We start with a helical minibinder of 63 residues, lying across two stretches of its target, a bacterial pyridoxamine 5'-phosphate oxidase N-terminal domain-containing protein.

Here is the target: MDPNTEALLQALLTGTPVAALGTLHEGAPFVSMAPVVPAPDGAGFLIHVSRLAQHTRDLLADARMSLMLVAPLTEGQDPLALPRLTLQGMAEEIPAGSGAHAAAAEAYLARFPQAELTLGLGDFSFFLLRPAAGRLVLGFGRALSLDASQIRTALSGVR

And here is the starting design: DEEDKRIEALVKRIKRRNFKKNPDLKREYEEKVRQGEIKNNRQFLDFFLRKYFGISLEELINE

The binder's first helix spans both stretches. Its Arg6 and Ile7 rest on target Leu52, while its Leu10, Arg13, Ile14 and Arg17 follow the target loop from Gly120 to Asp123. From the third helix, Tyr52 and Phe53 cover target Leu117. In the fourth, Leu60 sits against target Ser50 and Leu52, and the backbone beyond it hydrogen-bonds to target Gln54, His55 and Arg57.

Nothing here is measured: the structures are predicted, and every effect on binding is computed from them. Each round mutates the best binder so far, the incumbent, and is compared with it.

## Round 1: Leu60→Ala

With Leu60→Ala, predicted binding is reduced, and we keep the starting design. Leucine reaches from the fourth helix to target Ser50 and Leu52, whereas the alanine variant cannot be placed reliably on the target. A lone methyl group is probably too small to do that packing.

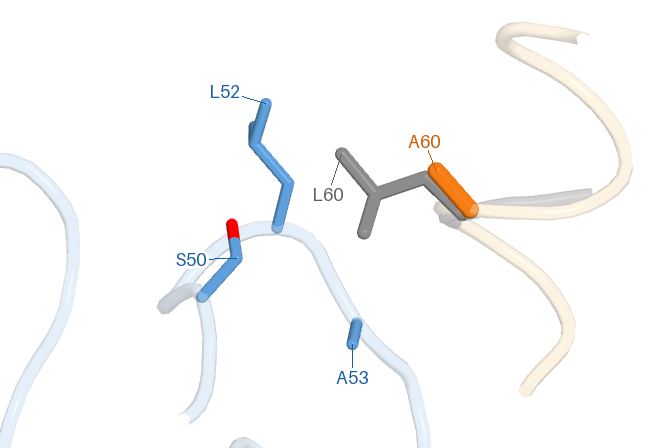
Leu60→Ala laid onto the earlier pose near target Ser50, Leu52 and Ala53, with the old side chain gray, the new one orange and target residues blue. Only one of the repeated predictions is pictured each time, with dashes for its possible hydrogen bonds; the discussion ignores those that don't recur across predictions.

## Round 2: Arg17→Lys

Arg17→Lys leaves predicted binding about the same and is not kept. In the first helix, arginine touches target Gly120 and hydrogen-bonds to its backbone. Lysine bonds to the backbone of target Leu119 instead, and binder Arg13 loses its bond to target Leu121. Both side chains are flexible, positively charged donors, and the exchange seems to come out even.

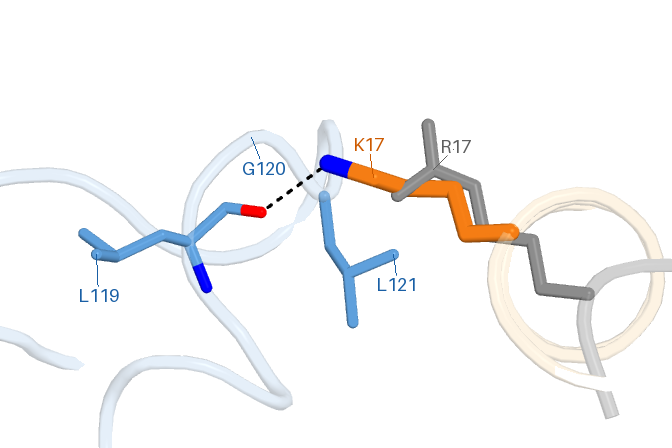
Arg17→Lys beside target Leu119, Gly120 and Leu121.

## Round 3: Arg13→Glu + Glu63→Gln

With Arg13→Glu + Glu63→Gln, predicted affinity rises sharply, giving us a new incumbent. Glu13 still leans on target Leu121, but its hydrogen bond goes to the backbone of Gly122 in place of Leu121. At the binder's tip, Gln63 lies against target His55 and pairs backbone to backbone with Gln54 as well as His55.

Elsewhere, binder Phe53 reaches target Gln114, and Arg17 moves its bond from target Gly120 to Leu119. Either mutation could be responsible, and we cannot separate them.

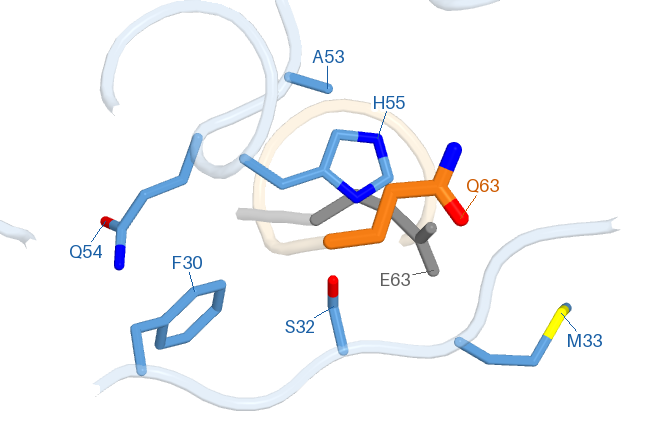
Glu63→Gln among target Phe30, Ser32, Met33, Gln54 and His55.

## Round 4: Leu45→Ala + Tyr52→Glu

Leu45→Ala + Tyr52→Glu, both in the third helix, is predicted to impair binding severely, so we drop the pair. Leu45 only grazes target Leu52, while Tyr52 covers target Leu117 and bonds through its backbone to Gln114. The variant has no dependable pose. A charge beside a leucine may be costly, but shrinking Leu45 could also unsettle the binder's fold.

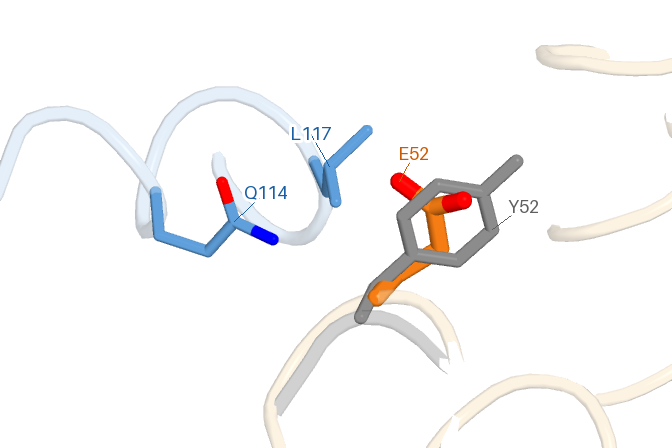
Tyr52→Glu laid onto the earlier pose, next to target Gln114 and Leu117.

## Round 5: Arg17→Lys

We try Arg17→Lys on the present incumbent, and predicted binding is greatly improved. The mutation stays. Arginine touches target Gly120 and bonds to the backbone of Leu119; lysine bonds to the backbones of Glu116 and Leu119 and lies along Glu116, Leu117 and Leu121. Binder Asn18 gains a bond to the backbone of target Leu117, and Lys21 a salt bridge to target Glu116, although Ile14 comes away from target Leu121.

Remember that this mutation is neutral in round 2. Its value evidently depends on one or both of the round 3 changes.

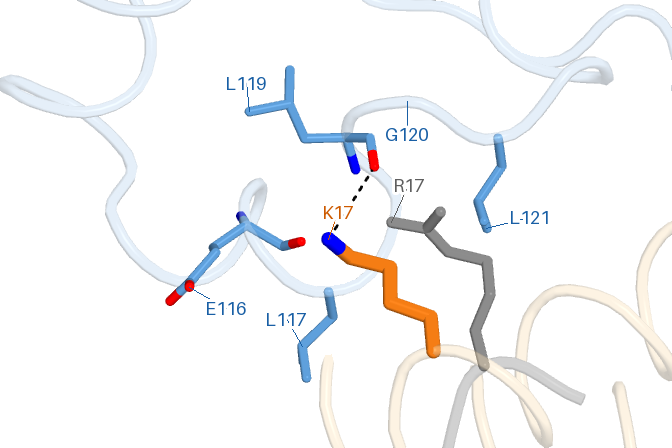
Arg17→Lys with target Glu116, Leu117, Leu119, Gly120 and Leu121.

## Round 6: Leu10→His + Leu60→Val

Under Leu10→His + Leu60→Val, predicted affinity falls steeply, and the incumbent stands. Leu10 nestles against target Leu121, Asp123 and Phe124, and Leu60 against target Ser50 and Leu52. With the first made more polar and the second shorter, no trustworthy placement emerges. Lost hydrophobic packing is a likely cause, at either site or both.

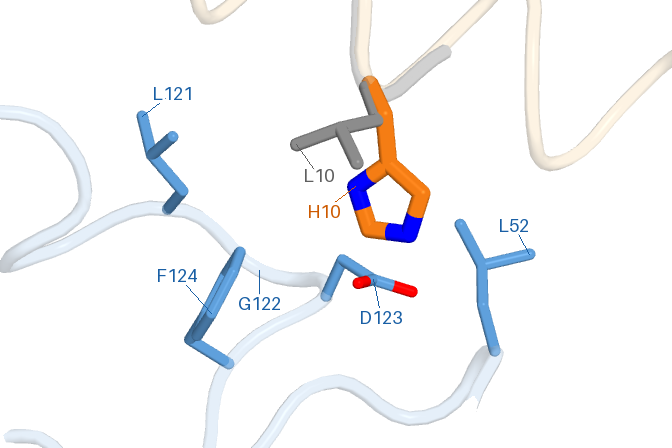
Leu10→His laid onto the earlier pose, among target Leu52, Leu121, Asp123 and Phe124.

## Round 7: Leu10→Ile

Leu10→Ile is predicted to impair binding strongly and is set aside. Isoleucine keeps target Asp123 and picks up Leu52, but gives up Leu121 and Phe124. Further along the helix, Ile14 regains target Leu121 while Lys17 leaves target Leu117. Leucine and isoleucine are equal in size, so this points to shape: branching next to the backbone seems to fit poorly.

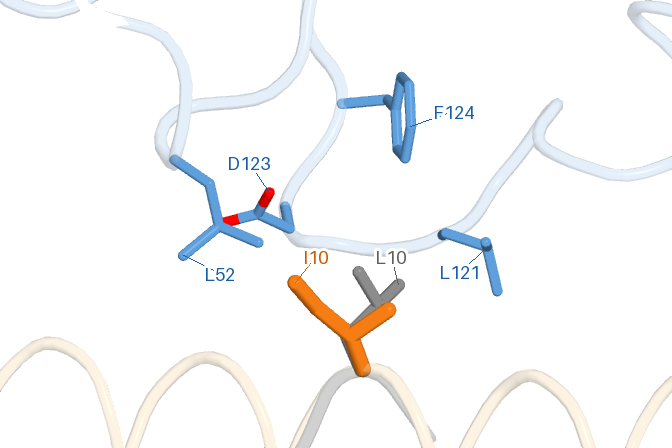
Leu10→Ile facing target Leu52, Leu121, Asp123 and Phe124.

## Round 8: Leu60→Arg

Next comes Leu60→Arg, and predicted binding is much reduced. We keep the leucine, with its contacts to target Ser50 and Leu52. The arginine variant's position is too uncertain to read, but a long, charged side chain is presumably hard to accommodate against a hydrophobic surface.

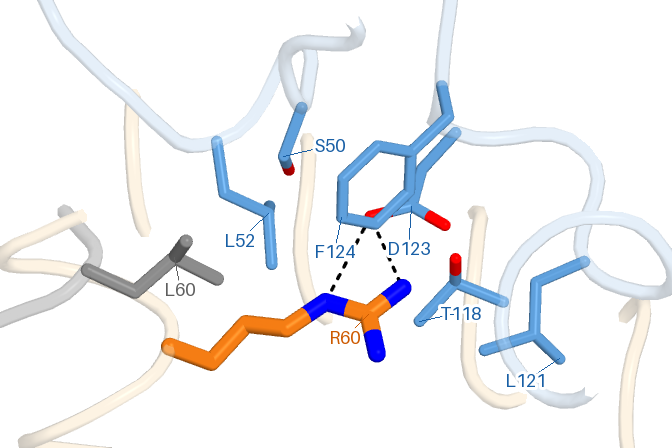
Leu60→Arg with target Ser50, Leu52, Thr118, Leu121 and Phe124.

## Round 9: Gln63→Arg

After Gln63→Arg, predicted binding is essentially unchanged, so glutamine remains. Arginine makes the same backbone bonds with target Gln54 and His55 and also rests on His55, while binder Leu10 slips off target Leu121. A grip made through the main chain would explain why the side chain matters little here.

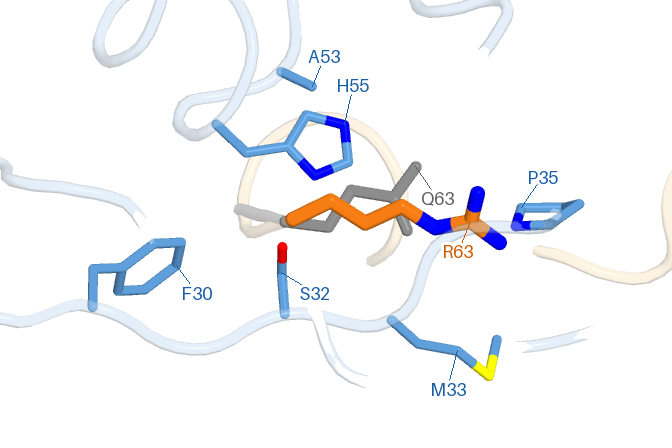
Gln63→Arg near target Phe30, Ser32, Met33, Pro35 and His55.

## Round 10: Ile61→Tyr

Ile61→Tyr, in the fourth helix, lowers predicted affinity and goes no further. Tyrosine preserves the backbone bond with target Gln54 and adds contact with Leu52. However, binder Arg6 loses that same leucine, and Lys17 loses its bond to target Leu119 and its contact with Leu121. The bulky ring may gain its contact at the expense of the wider fit.

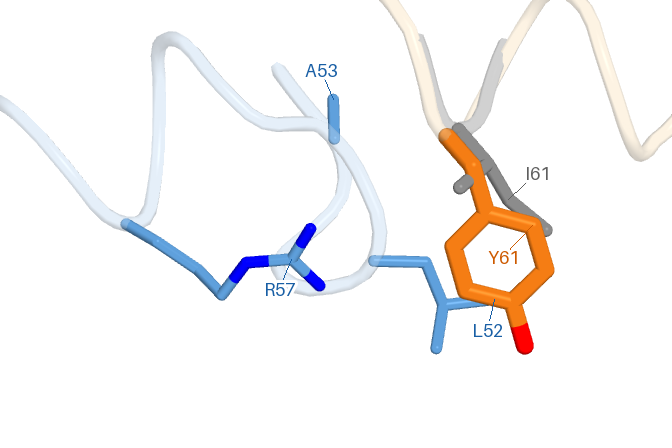
Ile61→Tyr beside target Leu52, Ala53 and Arg57.

## Round 11: Asn18→Tyr

With Asn18→Tyr, predicted binding is heavily reduced, and asparagine stays. Tyrosine retains the bond to the backbone of target Leu117 and adds packing against Leu117 and Leu121. But binder Lys17 shifts toward target Gly120, giving up Leu117 and its bond to the Glu116 backbone, and binder Leu10 loses target Phe124. The larger side chain appears to disturb its neighbours on the first helix.

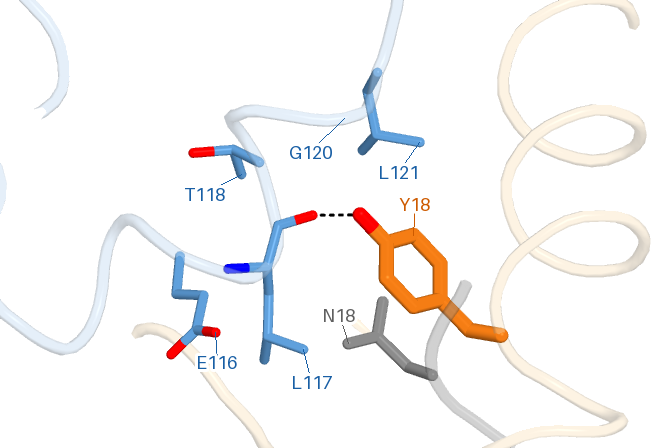
Asn18→Tyr alongside target Glu116, Leu117, Thr118, Gly120 and Leu121.

## Round 12: Tyr52→Leu + Ile61→Val

For Tyr52→Leu + Ile61→Val, predicted affinity falls a long way, and neither is kept. The new leucine still touches target Leu117, and the valine still bonds to the backbone of target Gln54, so the local contacts don't explain it. Further off, binder Leu10 and Lys17 suffer the same losses as in round 11, but we cannot assign those to either mutation.

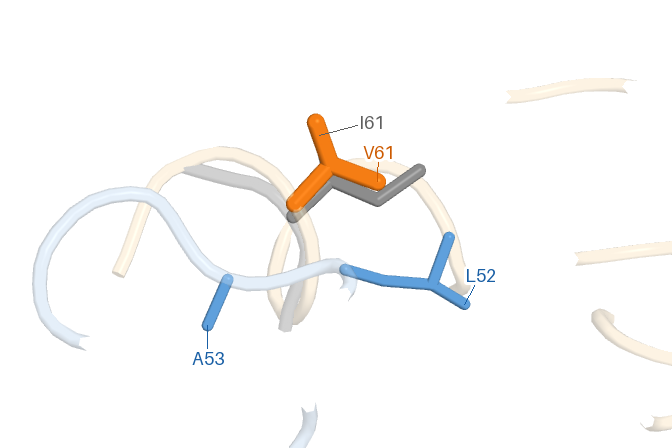
Ile61→Val next to target Leu52 and Ala53.

## Round 13: Lys21→Ala + Gln63→Arg

Lys21→Ala + Gln63→Arg makes little difference to predicted binding, and the incumbent holds. Alanine removes the salt bridge from the binder's loop to target Glu116, while Arg63 preserves the contacts with target Gln54 and His55. Since Gln63→Arg is neutral alone, the bridge seems dispensable, as is common for charge pairs at a protein's surface.

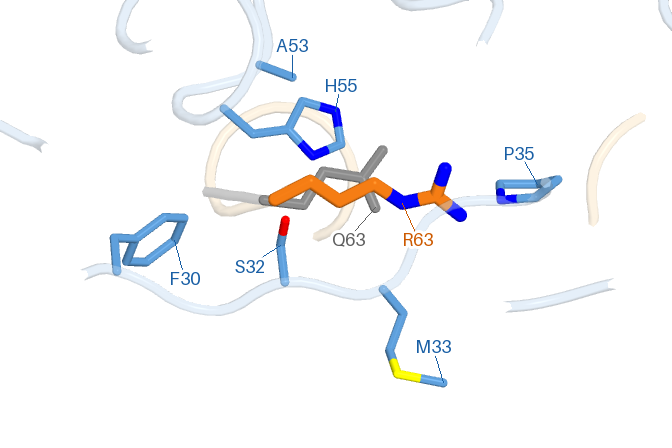
Gln63→Arg with target Phe30, Met33, Pro35, Ala53 and His55.

## Round 14: Asn22→His

Asn22→His is predicted to improve binding, and this variant becomes the incumbent. Asparagine, in the loop after the first helix, has no lasting contact with the target. Histidine reaches target Leu117, and its flat ring plausibly covers more of that hydrophobic side chain. The gain comes even though binder Lys17 loses its bond to target Leu119.

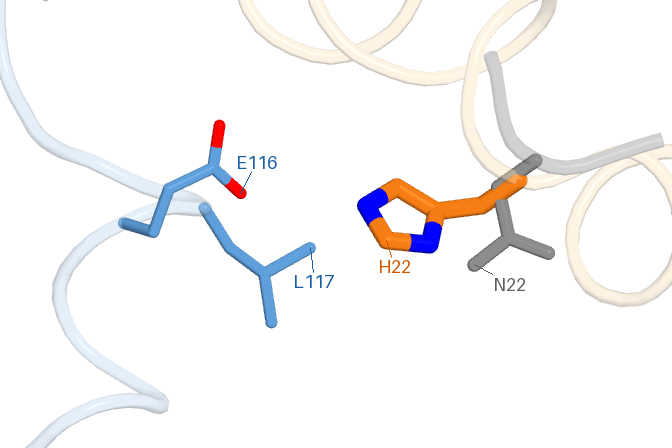
Asn22→His beside target Glu116 and Leu117.

## Round 15: Phe48→Leu

Phe48→Leu brings a large fall in predicted affinity, so we retain phenylalanine. Its ring extends from the third helix to target Thr118, whereas leucine makes no consistent contact. Binder Lys17 also loses target Leu117 and its hydrogen bond and salt bridge with Glu116, although binder His22 gains a bond to that glutamate. The ring may both fill space and brace the surrounding interface.

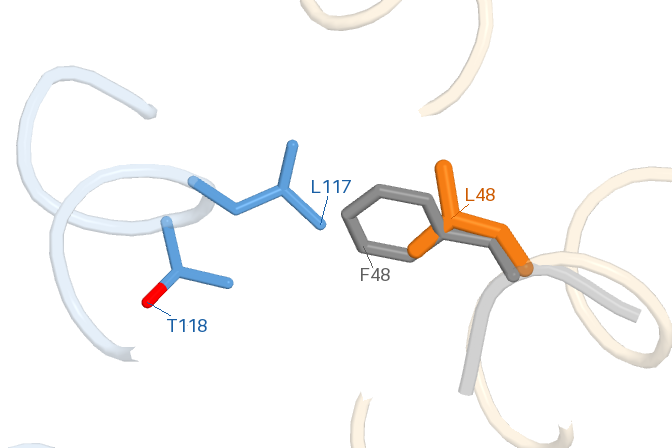
Phe48→Leu facing target Leu117 and Thr118.

## Round 16: Gln63→Met

With Gln63→Met, predicted affinity holds level, and we stay with glutamine. Methionine repeats the backbone bonds to target Gln54 and His55 and the contact with His55. Polar, positive and hydrophobic side chains now look interchangeable here, which again suggests that the backbone does the work.

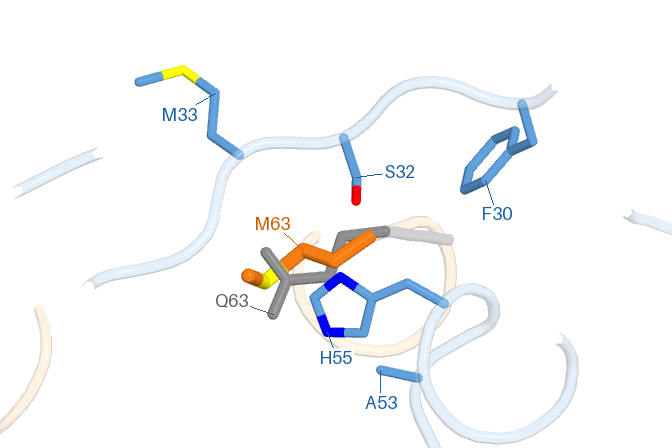
Gln63→Met near target Phe30, Ser32, Met33, Ala53 and His55.

## Round 17: His22→Gln

His22→Gln leaves predicted binding roughly unchanged and is not adopted. Glutamine lies against target Leu117 as histidine does, so reaching that leucine seems to matter more than having a ring. Binder Lys21 loses its salt bridge to target Glu116, again at no apparent cost.

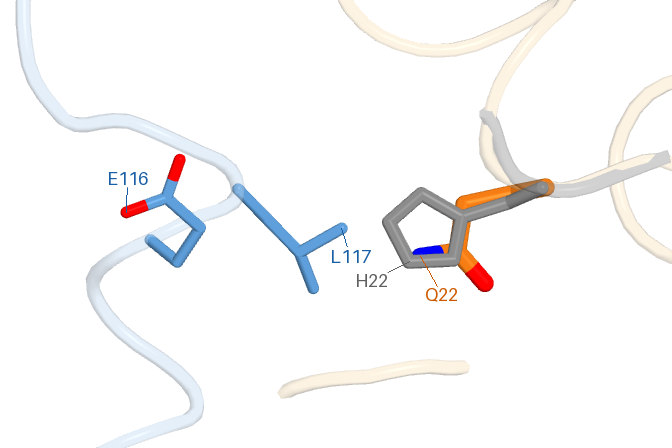
His22→Gln next to target Glu116 and Leu117.

## Round 18: Ile14→Val + Leu60→Ile

Ile14→Val + Leu60→Ile is predicted to impair binding greatly, and the incumbent remains. Position 14 only brushes target Leu121 with either residue. At position 60, firm contact with target Ser50 and Leu52 fades to a light touch on Leu52 and Ala53, and binder Ile61 loses its backbone bond with target Gln54. That makes position 60 the likelier cause, though the pair doesn't isolate it.

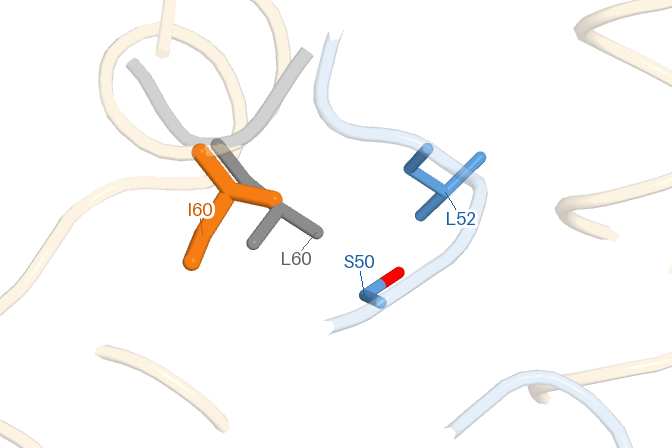
Leu60→Ile beside target Ser50 and Leu52.

## What the predictions favor

The best design overall is the incumbent from round 14: DEEDKRIEALVKEIKRKNFKKHPDLKREYEEKVRQGEIKNNRQFLDFFLRKYFGISLEELINQ

It carries Arg13→Glu + Arg17→Lys + Asn22→His + Glu63→Gln. Its predicted binding is far better than that of the start, and its interface is modelled with confidence.

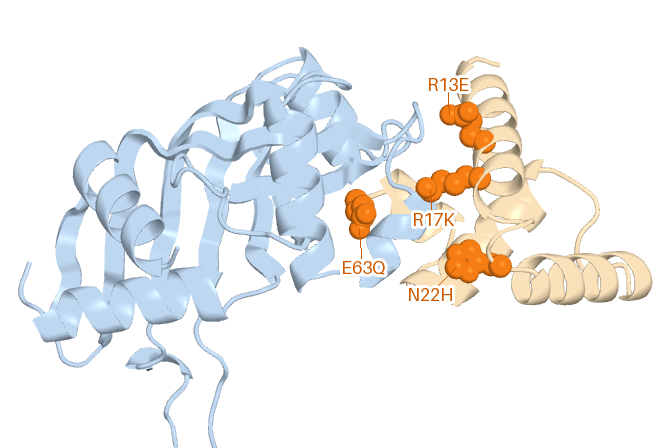
The whole final complex, with the target pale blue, the binder pale orange and the side chains that differ from the start as orange spheres.

So what does this target want? The predictions favor closely fitted hydrophobic side chains: Leu10 against target Leu121 and Phe124, Leu60 against target Ser50 and Leu52, and Phe48 against target Thr118. The aromatic Tyr52 and Phe53 cover target Leu117, though we have only paired mutations for the first and none for the second.

Along the target stretch from Glu116 to Gly122, they favor lysine at binder position 17, in the company of Glu13 and Gln63. They also favor a compact hydrogen-bonding residue at 18, and histidine or glutamine at 22 to reach target Leu117. The binder's tail is best left with its backbone paired to target Gln54 and His55. Glutamine, arginine and methionine all serve at 63, and the Lys21 salt bridge appears optional.

The predictions argue against shrinking or charging position 60, swapping Leu10 for isoleucine, removing the ring at 48, and putting tyrosine at 18 or 61, where added local contact comes with losses elsewhere in the interface.